User: The target is carbonic anhydrase from Megamonas, and the binder is a 64-residue minibinder. The sequence shown for the target may be one domain of it.
Target sequence: MNIIDNILQINNEFTSKIKINSLKKSKYPQKKLAIISCMDTRLIDFLEPALGIHRGDAKIIKTAGNIITNDFNDIIRSLLICIYQFNIKDIIVIGHYDCGMHTTSAESLVDKMLHSGINVNELKKIKKDLKSWISSFSNPKDNIIQSVNNIINNPLIPQNILVHGMIIDPITGKVDILINNYN
Starting binder sequence: GMEIVGYIVDREHDVTVYLRVRSRGRRYEEKLSVIKEPGEKINKPLAYDLARNFAIRKVRRLQQ

Predicted complex (target, then binder):
């Protein structure tokens, strides 16, 4: 059974148990909050309860290593939608200990792409940008600091938006505040 | 322009950047703390840059 068949089987059971009293949830995050976190698989169904976040509470954006650069990229565009269309007031950048980006090598990644059969001329087009992006991640805490700085320094982000930094232990769920914009 | 001067204090549980901002004839005192574990090394130039940008942002908002 492939992954799609398994999902459909689970989904049939899931929808058959949903009652008509399931509450409709607004597209507007109830906590006026956007969270940017790592896509690390250990955070699924772990980060949200650790923060008390439930369905309808927040916008969540997941990226490799919660890296946020200062160019006009999809993460910045997503934040602009959160701010201007969905009325958020707070942004939290939350990273985690033992992040896989800490040990990621651009050279190793490119070598793997080559061995998988990716055209060398396509790789040449992106290698410099990929290396720059990966090397921007020095360690989890410095990356959180840099990412918060890139958000607040972006001229499209209004000055009244509060931007915070946190770090979570993917084993214990303990959250430490690194940067509290309320202080 | 804005004039900003500051210094960093590295303590057991935080690195705190203290800033004095002068903008359009007014003076502001701002600070930013980055939480750490005892003995941990925080990138101080990065913390300073973050504190500076938070201070600029706050002073601009206060002067609107």
């Amino acid at each position: 059974m492939n992954i799609i068949d398994n999902i459909l089987q689970i989904n049939n059971e899931f929808t058959s148990k949903i009652k008509i009293n399931s509450l409709k949830k607004s597209k507007y995050p109830q906590k006026k909050l956007a969270i940017i976190s790592c896509m690390d698989t250990r955070l699924i169904d772990f980060l949200e309860p650790a923060l008390g976040i439930h369905r309808g509470d927040a916008k969540i954006i997941k990226t490799a290593g919660n890296i946020i650069t200062n160019d006009f990229n999809d993460i910045i565009r997503s934040l602009l939608i959160c701010i201007y269309q969905f009325n958020i007031k707070d942004i939290i950048v939350i990273g985690h200990y033992d992040c896989g980006m800490h040990t990621t090598s651009a050279e190793s990644l490119v070598d793997k792409m080559l061995h998988s059969g990716i055209n060398v001329n396509e790789l040449k087009k992106i290698k410099k940008d990929l290396k720059s992006w990966i090397s921007s991640f020095s360690n989890p805490k410095d990356n959180i600091i840099q990412s918060v700085n890139n958000i607040i320094n972006n001229p499209l982000i209004p000055q009244n938006i509060l931007v915070h930094g946190m770090i979570i232990d993917p084993i214990t769920g303990k959250v430490d505040i690194l940067i509290n914009n309320y202080n | 322009g804005m004039e900003i001067v500051g210094y960093i204090v590295d303590r057991e549980h935080d690195v705190t950047v203290y800033l004095r901002v002068r903008s359009r004839g007014r003076r502001y005192e701002e600070k930013l703390s980055v939480i750490k574990e005892p003995g941990e090394k925080i990138n101080k130039p990065l913390a300073y840059d973050l504190a500076r940008n938070f201070a600029i942002r706050k002073v601009r908002r206060l002067q609107q």
Structures and outcomes alike are a prediction model's view of the interface, not laboratory results. Take Q64G first, at the binder's last residue, in a loop. Is this replacement tolerated without loss of predicted affinity?

Model: Yes, it is tolerated, with predicted affinity about unchanged. Because it brings no gain, the starting design remains the best design so far. In the model, the binder's Q64 only grazes the target's Q159, and G64 has no lasting contact with the target. The binder's I35 also loses its contact with the target's L178. The likely reason for the flat result is that Q64 has little to lose: a glycine removes a polar side chain that is hardly used.

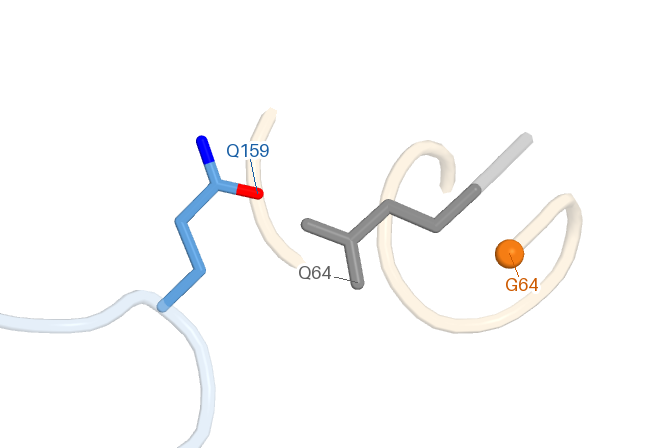
Close-up of Q64G, with the old side chain in gray, the new one in orange and the target's Q159 in blue. Each close-up shows one of several predicted models, with close polar atoms joined by dashes; the description keeps to bonds found in a majority of the models.

User: Next is R57L, in the binder's helix 1. Rate it: helps, hurts, or neutral?

Model: It hurts, by the prediction, and R57 stays. In the best design so far, the side chain of the binder's R57 hydrogen-bonds to the target's backbone at I152, P158 and I161, and it also lies against I152 and Q159. For L57 the model finds no placement it can trust, so the new contacts can't be read. The loss still fits simple chemistry: leucine is greasy and uncharged, and its side chain cannot form the hydrogen bonds that arginine supplies to this stretch of backbone.

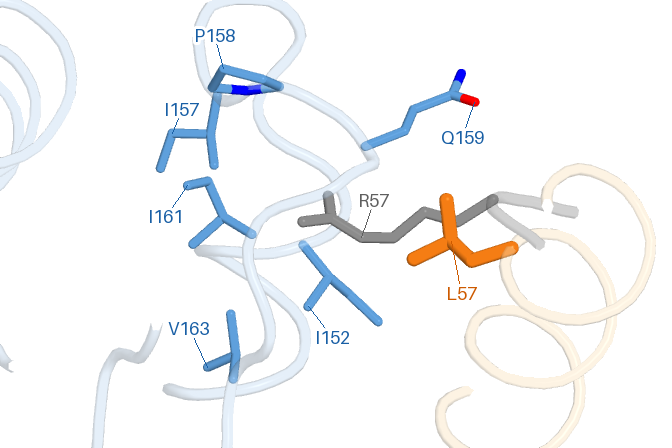
Close-up of R57L, with the target's I152, I157, P158, Q159, I161 and V163.

User: Now V34I, in the binder's strand 3. Does it favour binding or disfavour it?

Model: It favours binding, as predicted, and I34 is carried forward in the new best design so far. V34 rests against the target's I145, and I34 does the same. Elsewhere, the binder's I35 no longer touches the target's L178. The listed contacts at position 34 are therefore identical before and after. A plausible reason for the gain is size: isoleucine is slightly larger than valine and just as nonpolar, so it can offer more greasy surface to an isoleucine on the target.

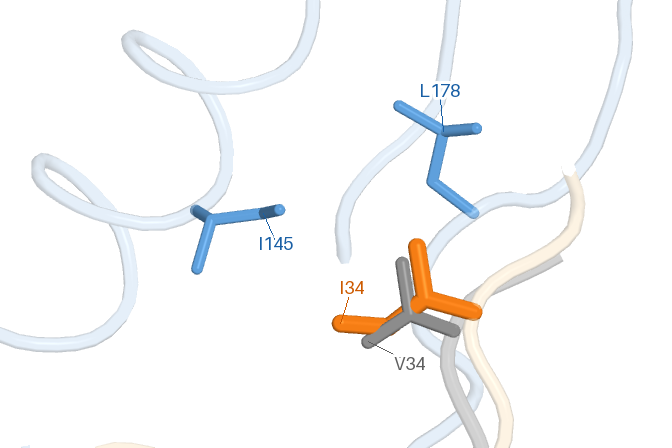
Close-up of V34I, with the target's I145 and L178.

User: In helix 1, the candidate is F54W. Is it tolerated without loss of predicted affinity?

Model: No, predicted affinity is lost, and F54 stays. The binder's F54 lies against the target's V148, I152, I179 and N181. W54 touches N181 and N183 instead, giving up all three nonpolar neighbours. Tryptophan is larger than phenylalanine, and the loss probably reflects an aromatic ring that has exchanged greasy partners for polar asparagines.

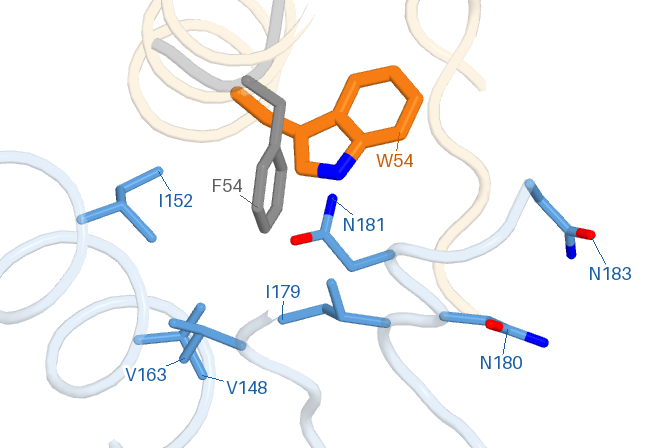
Close-up of F54W, with the target's V148, I152, V163, I179, N180, N181 and N183.

User: Consider I42N, in the loop that leads into the binder's helix 1. Helps, hurts, or neutral?

Model: It hurts in the prediction, so I42 stays. The binder's I42 lies against the target's K141, presumably along the carbon chain of that lysine. N42 keeps no stable contact with the target. Next to it, the binder's N43 also loses a hydrogen bond that its backbone makes to the target's D142. Asparagine is smaller and more polar than isoleucine, so it probably cannot replace the nonpolar contact, and the neighbouring loss suggests that the loop is disturbed too.

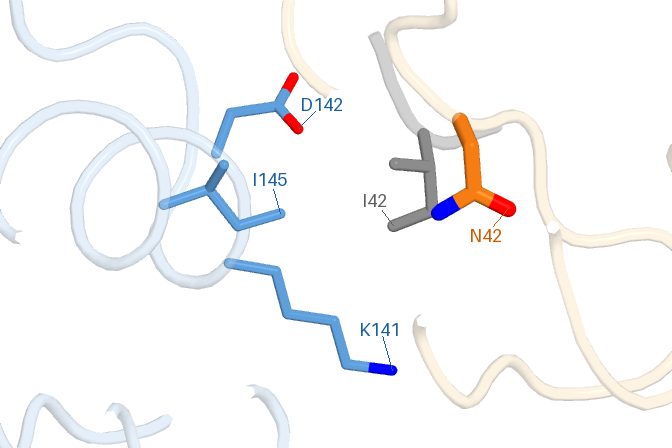
Close-up of I42N, with the target's K141, D142 and I145.

User: Back in helix 1, near its far end, there is R60K. Does it favour binding or disfavour it?

Model: Neither, it seems: the predicted outcome is about the same, and R60 stays in the best design so far. The binder's R60 has only a slight contact with the target's Q159, while K60 rests against it more fully. Both side chains are long and positively charged, which probably explains why the exchange matters so little. The fuller contact with Q159 brings no visible benefit.

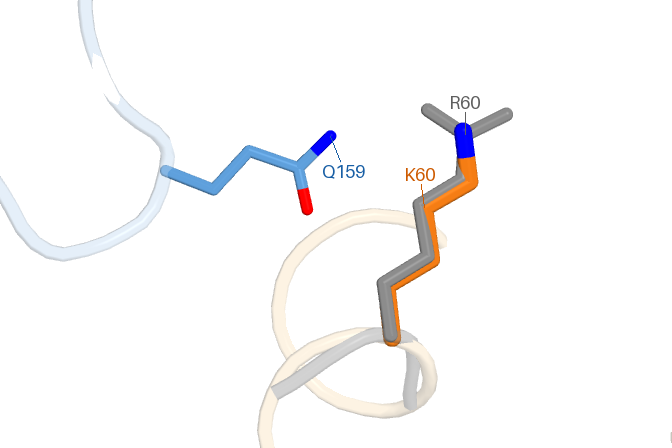
Close-up of R60K, with the target's Q159.

User: What about N53L, in the middle of helix 1? Is it tolerated without loss of predicted affinity?

Model: No, predicted affinity is lost, and N53 stays. The binder's N53 hydrogen-bonds to the target's N149 and N153, and it also lies against I152 and N153. L53 keeps the contacts with I152 and N153 but makes neither hydrogen bond. The binder's R61 loses its contact with the target's Q159 as well. The simplest inference is that leucine, which has no polar group in its side chain, leaves the two target asparagines without a partner.

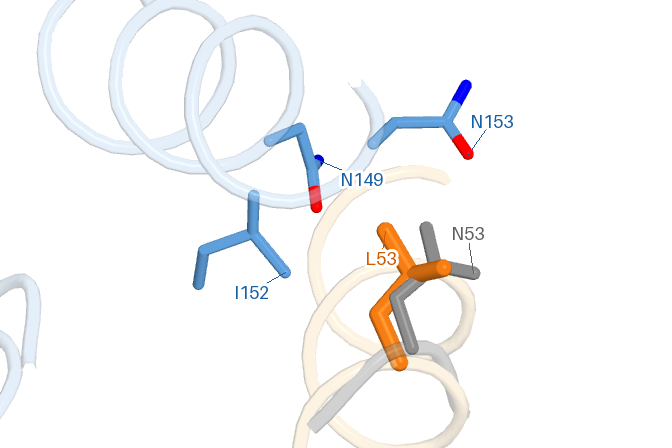
Close-up of N53L, with the target's N149, I152 and N153.

User: In the loop after strand 3, the candidate is E40Y. Rate it: helps, hurts, or neutral?

Model: It hurts, according to the prediction, and E40 stays. The binder's E40 forms a salt bridge with the target's K141 and lies against it. Y40 still lies against K141 and gains hydrogen bonds to the target's N139 and D142, while the binder's E37 gains one to the target's Y97. On the other side, the salt bridge is gone, and so is the backbone hydrogen bond from the binder's N43 to D142. Tyrosine carries no negative charge to pair with the lysine, and the new hydrogen bonds apparently don't make up for that.

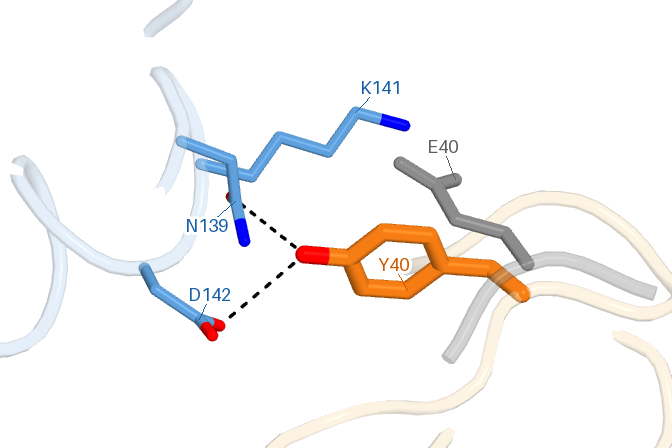
Close-up of E40Y, with the target's N139, K141 and D142.

User: Now L50Y, one turn before N53 in helix 1. Does it favour binding or disfavour it?

Model: It disfavours binding, as predicted, and L50 stays. The binder's L50 lies against the target's I145, V148, N149 and I179. Y50 keeps all four and adds I152, yet the binder's F54 loses its contacts with V148 and I179. More contact at one position comes with less at the next turn of the helix. Tyrosine is much bulkier than leucine, so it probably crowds its neighbour.

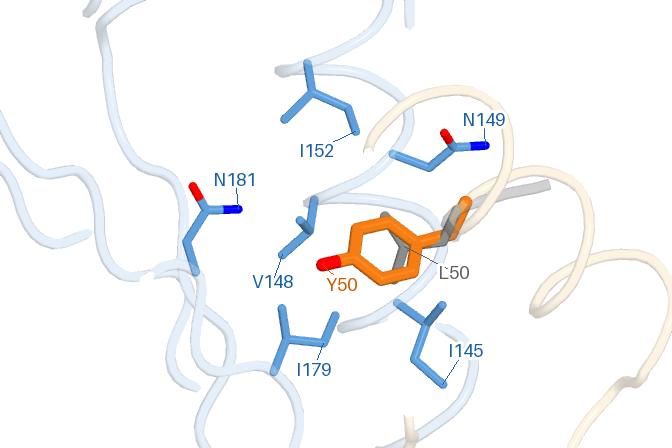
Close-up of L50Y, with the target's I145, V148, N149, I152, I179 and N181.

User: The next candidate makes two replacements at once: L32V in strand 3 and L50F in helix 1. Is the pair tolerated without loss of predicted affinity?

Model: No, predicted affinity is lost, and both leucines stay. The binder's L32 only grazes the target's I179, and V32 has no stable contact. F50 keeps L50's contacts with I145, V148, N149 and I179 and adds I152. Meanwhile, the binder's F54 again loses V148 and I179, and N53 loses its contact with I152. The likely reason is again a large ring at position 50 displacing its neighbours, but L32V is present too, so the blame can't be assigned to either one.

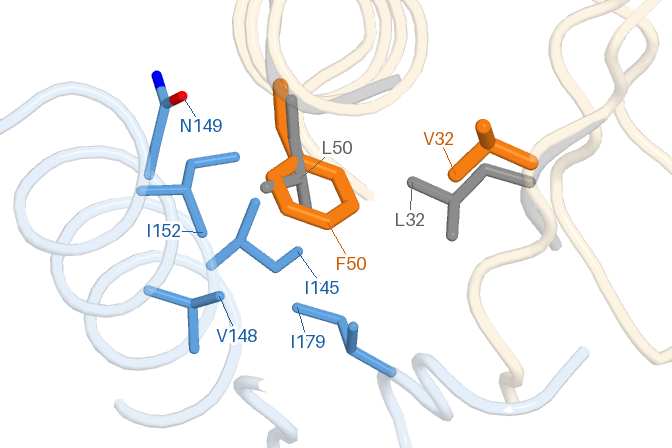
Close-up of L50F and L32V, with the target's I145, V148, N149, I152 and I179.

User: Return to position 54 in helix 1, this time with F54L. Helps, hurts, or neutral?

Model: It helps, by the prediction, and L54 is carried forward in the new best design so far. The contacts alone would not suggest this. The binder's F54 lies against the target's V148, I152, I179 and N181, whereas L54 keeps only I152. Leucine is smaller than phenylalanine but still nonpolar, so one possibility is that it suits a tight, greasy site better. The contact list does not show that directly.

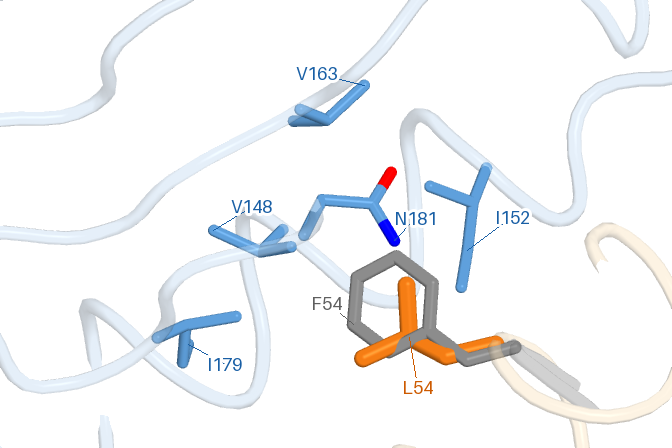
Close-up of F54L, with the target's V148, I152, V163, I179 and N181.

User: In strand 3, beside I34, there is I35Y. Does it favour binding or disfavour it?

Model: It disfavours binding in the prediction, and I35 stays. In the best design so far, the backbone of the binder's I35 hydrogen-bonds to the target's K141. Y35 keeps that bond and gains a contact with the target's D176. Nothing is seen to be lost, so the contacts don't explain the drop. Tyrosine's greater bulk may be a poor fit here, but that is only a guess.

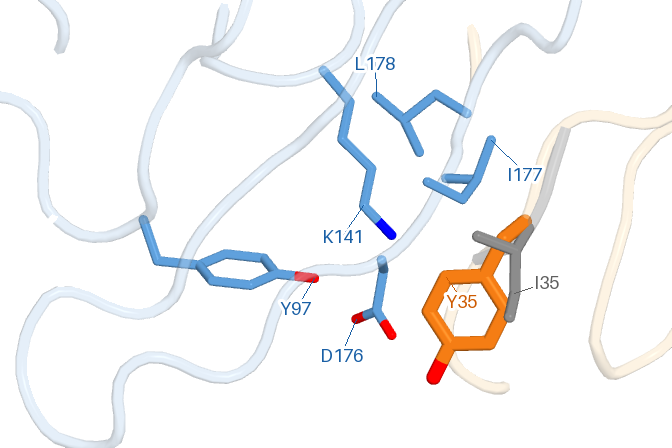
Close-up of I35Y, with the target's Y97, K141, D176, I177 and L178.

User: Another candidate combines V5T, in strand 1, with L54F, in helix 1. Is the pair tolerated without loss of predicted affinity?

Model: No, predicted affinity is lost, so V5 and L54 stay. Position 5 has no stable contact with the target before or after. F54 regains the target's V148, I179 and N181 alongside I152, and the binder's R60 picks up Q159. Against that, the binder's I35 loses its backbone hydrogen bond to K141. The result agrees with the earlier gain from F54L and again suggests that a bulky ring is second best at position 54. V5T could still contribute, since nothing here separates the two.

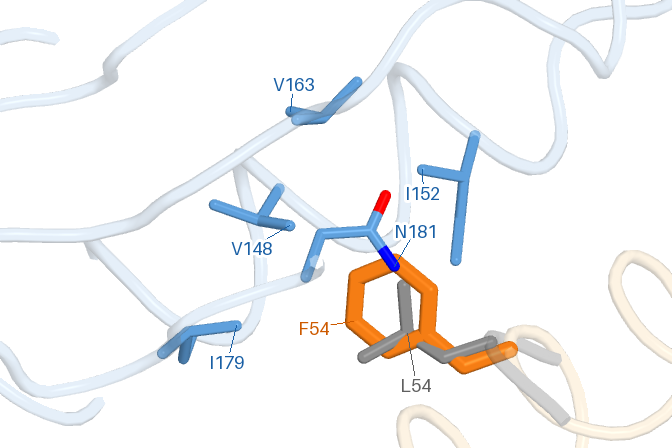
Close-up of L54F, with the target's V148, I152, V163, I179 and N181.

User: Here is another pair: E37Q in the loop after strand 3, and N53Y in helix 1. Rate it: helps, hurts, or neutral?

Model: It hurts, and the predicted loss is large, so E37 and N53 stay. At position 37, both the glutamate and the glutamine only graze the target's K141. At position 53, the asparagine's hydrogen bonds to the target's N149 and N153 disappear. Y53 lies against N149, I152 and N153 instead, and the binder's D49 loses its own hydrogen bond to N149. As with N53L, contact without those hydrogen bonds appears to be a poor exchange. How much E37Q adds to the loss is unknown.

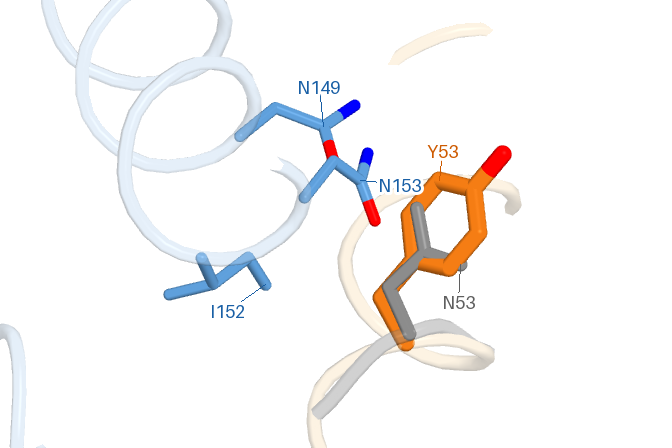
Close-up of N53Y, with the target's N149, I152 and N153.

User: Next come K36F, in the same loop, and K58T, in helix 1, together. Do they favour binding or disfavour it?

Model: They disfavour it, again with a large predicted loss, and both lysines stay. The binder's K36 has a slight contact with the target's K141, and K58 has one with N183. After the change, the model places neither F36 nor T58 with confidence. Contacts this slight don't account for so large a drop, and the two replacements can't be told apart. All that is certain is that the pair removes two positive charges from the binder.

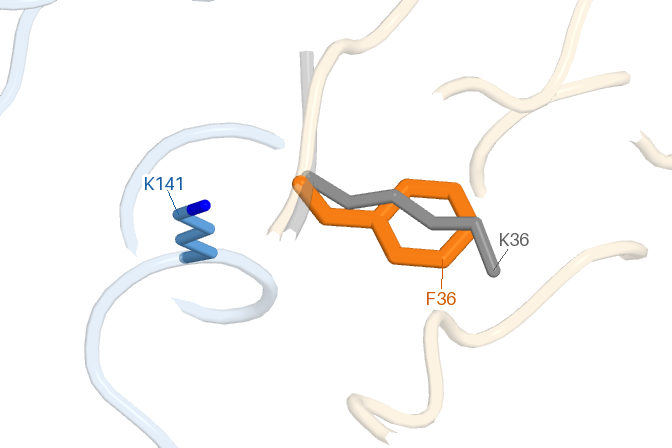
Close-up of K36F, with the target's K141.

User: Now A47V and L50V together, both in helix 1. Is the pair tolerated without loss of predicted affinity?

Model: Yes, and predicted affinity even improves, so V47 and V50 are both carried forward. At position 47, alanine and valine alike only graze the target's I145. At position 50, valine keeps leucine's contacts with the target's I145, N149 and I179. The contact lists are the same, so they don't explain the gain. What can be said is that V50 is compact and nonpolar, unlike the bulky rings tried there before. The credit belongs to the pair, since neither replacement was tested alone.

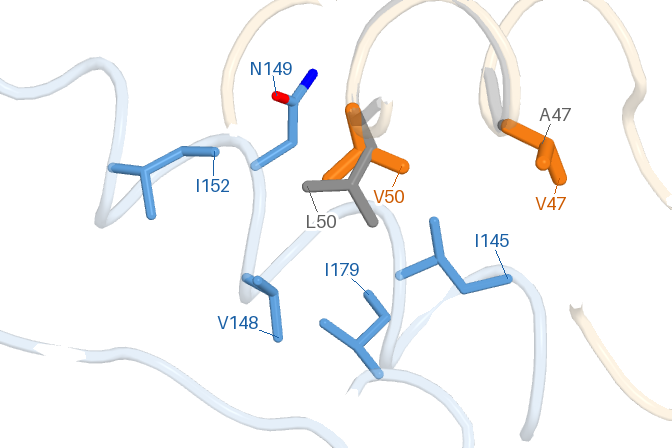
Close-up of L50V and A47V, with the target's I145, V148, N149, I152 and I179.

User: Which design is the overall best, and how does it compare with the start?

Model: It is the one that has just been reached, carrying V34I, F54L, A47V and L50V. It is predicted to be far better than the starting design, and the model is confident of its interface.
Final binder sequence: GMEIVGYIVDREHDVTVYLRVRSRGRRYEEKLSIIKEPGEKINKPLVYDVARNLAIRKVRRLQQ

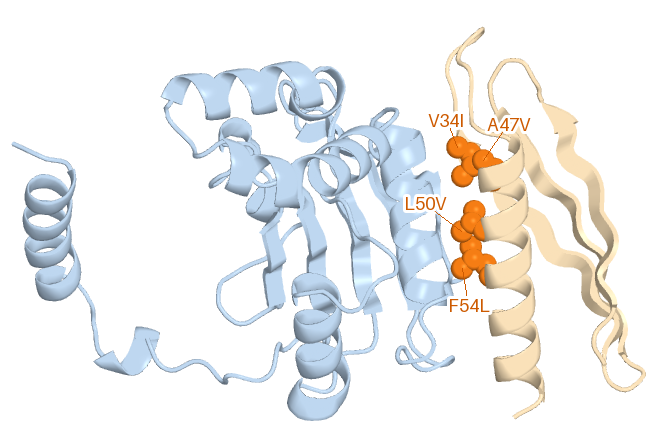
The whole final complex, with the target in pale blue, the binder in pale orange and the side chains that differ from the start as orange spheres.

User: What, then, does this target want from a binder?

Model: The predictions favor a helix that combines compact greasy side chains with a few well-placed polar ones, supported by a strand and a loop. Facing the target's I145, I152 and I179, positions 34, 50 and 54 call for nonpolar side chains of modest size. Isoleucine does better than valine at 34, and leucine does better than phenylalanine or tryptophan at 54. At 50, valine is favored, though it arrived together with A47V. Tyrosine is worse there, and phenylalanine was worse in a pair.

The polar positions need particular groups. R57 should remain an arginine, which reaches the target's backbone around I152 and P158 to I161. N53 should keep its hydrogen bonds to the target's N149 and N153: leucine loses them and scores worse, and tyrosine does so in a pair that fares far worse. E40 should keep its negative charge opposite the target's K141, and I42 should stay nonpolar beside that lysine. D49, L46 and R61 also make contacts in the final model, but no replacement tests them.

What to avoid is bulky aromatic rings at 35, 50 and 54, and the loss of hydrogen bonds or charge at 53, 57 and 40. Changing K36 and K58 together is also a risk, for reasons the contacts leave open. The ends of the interface are more forgiving, as Q64G and R60K show. Finally, a longer contact list is a weak guide: Y50 gains a contact and does worse, while L54 loses several and does better.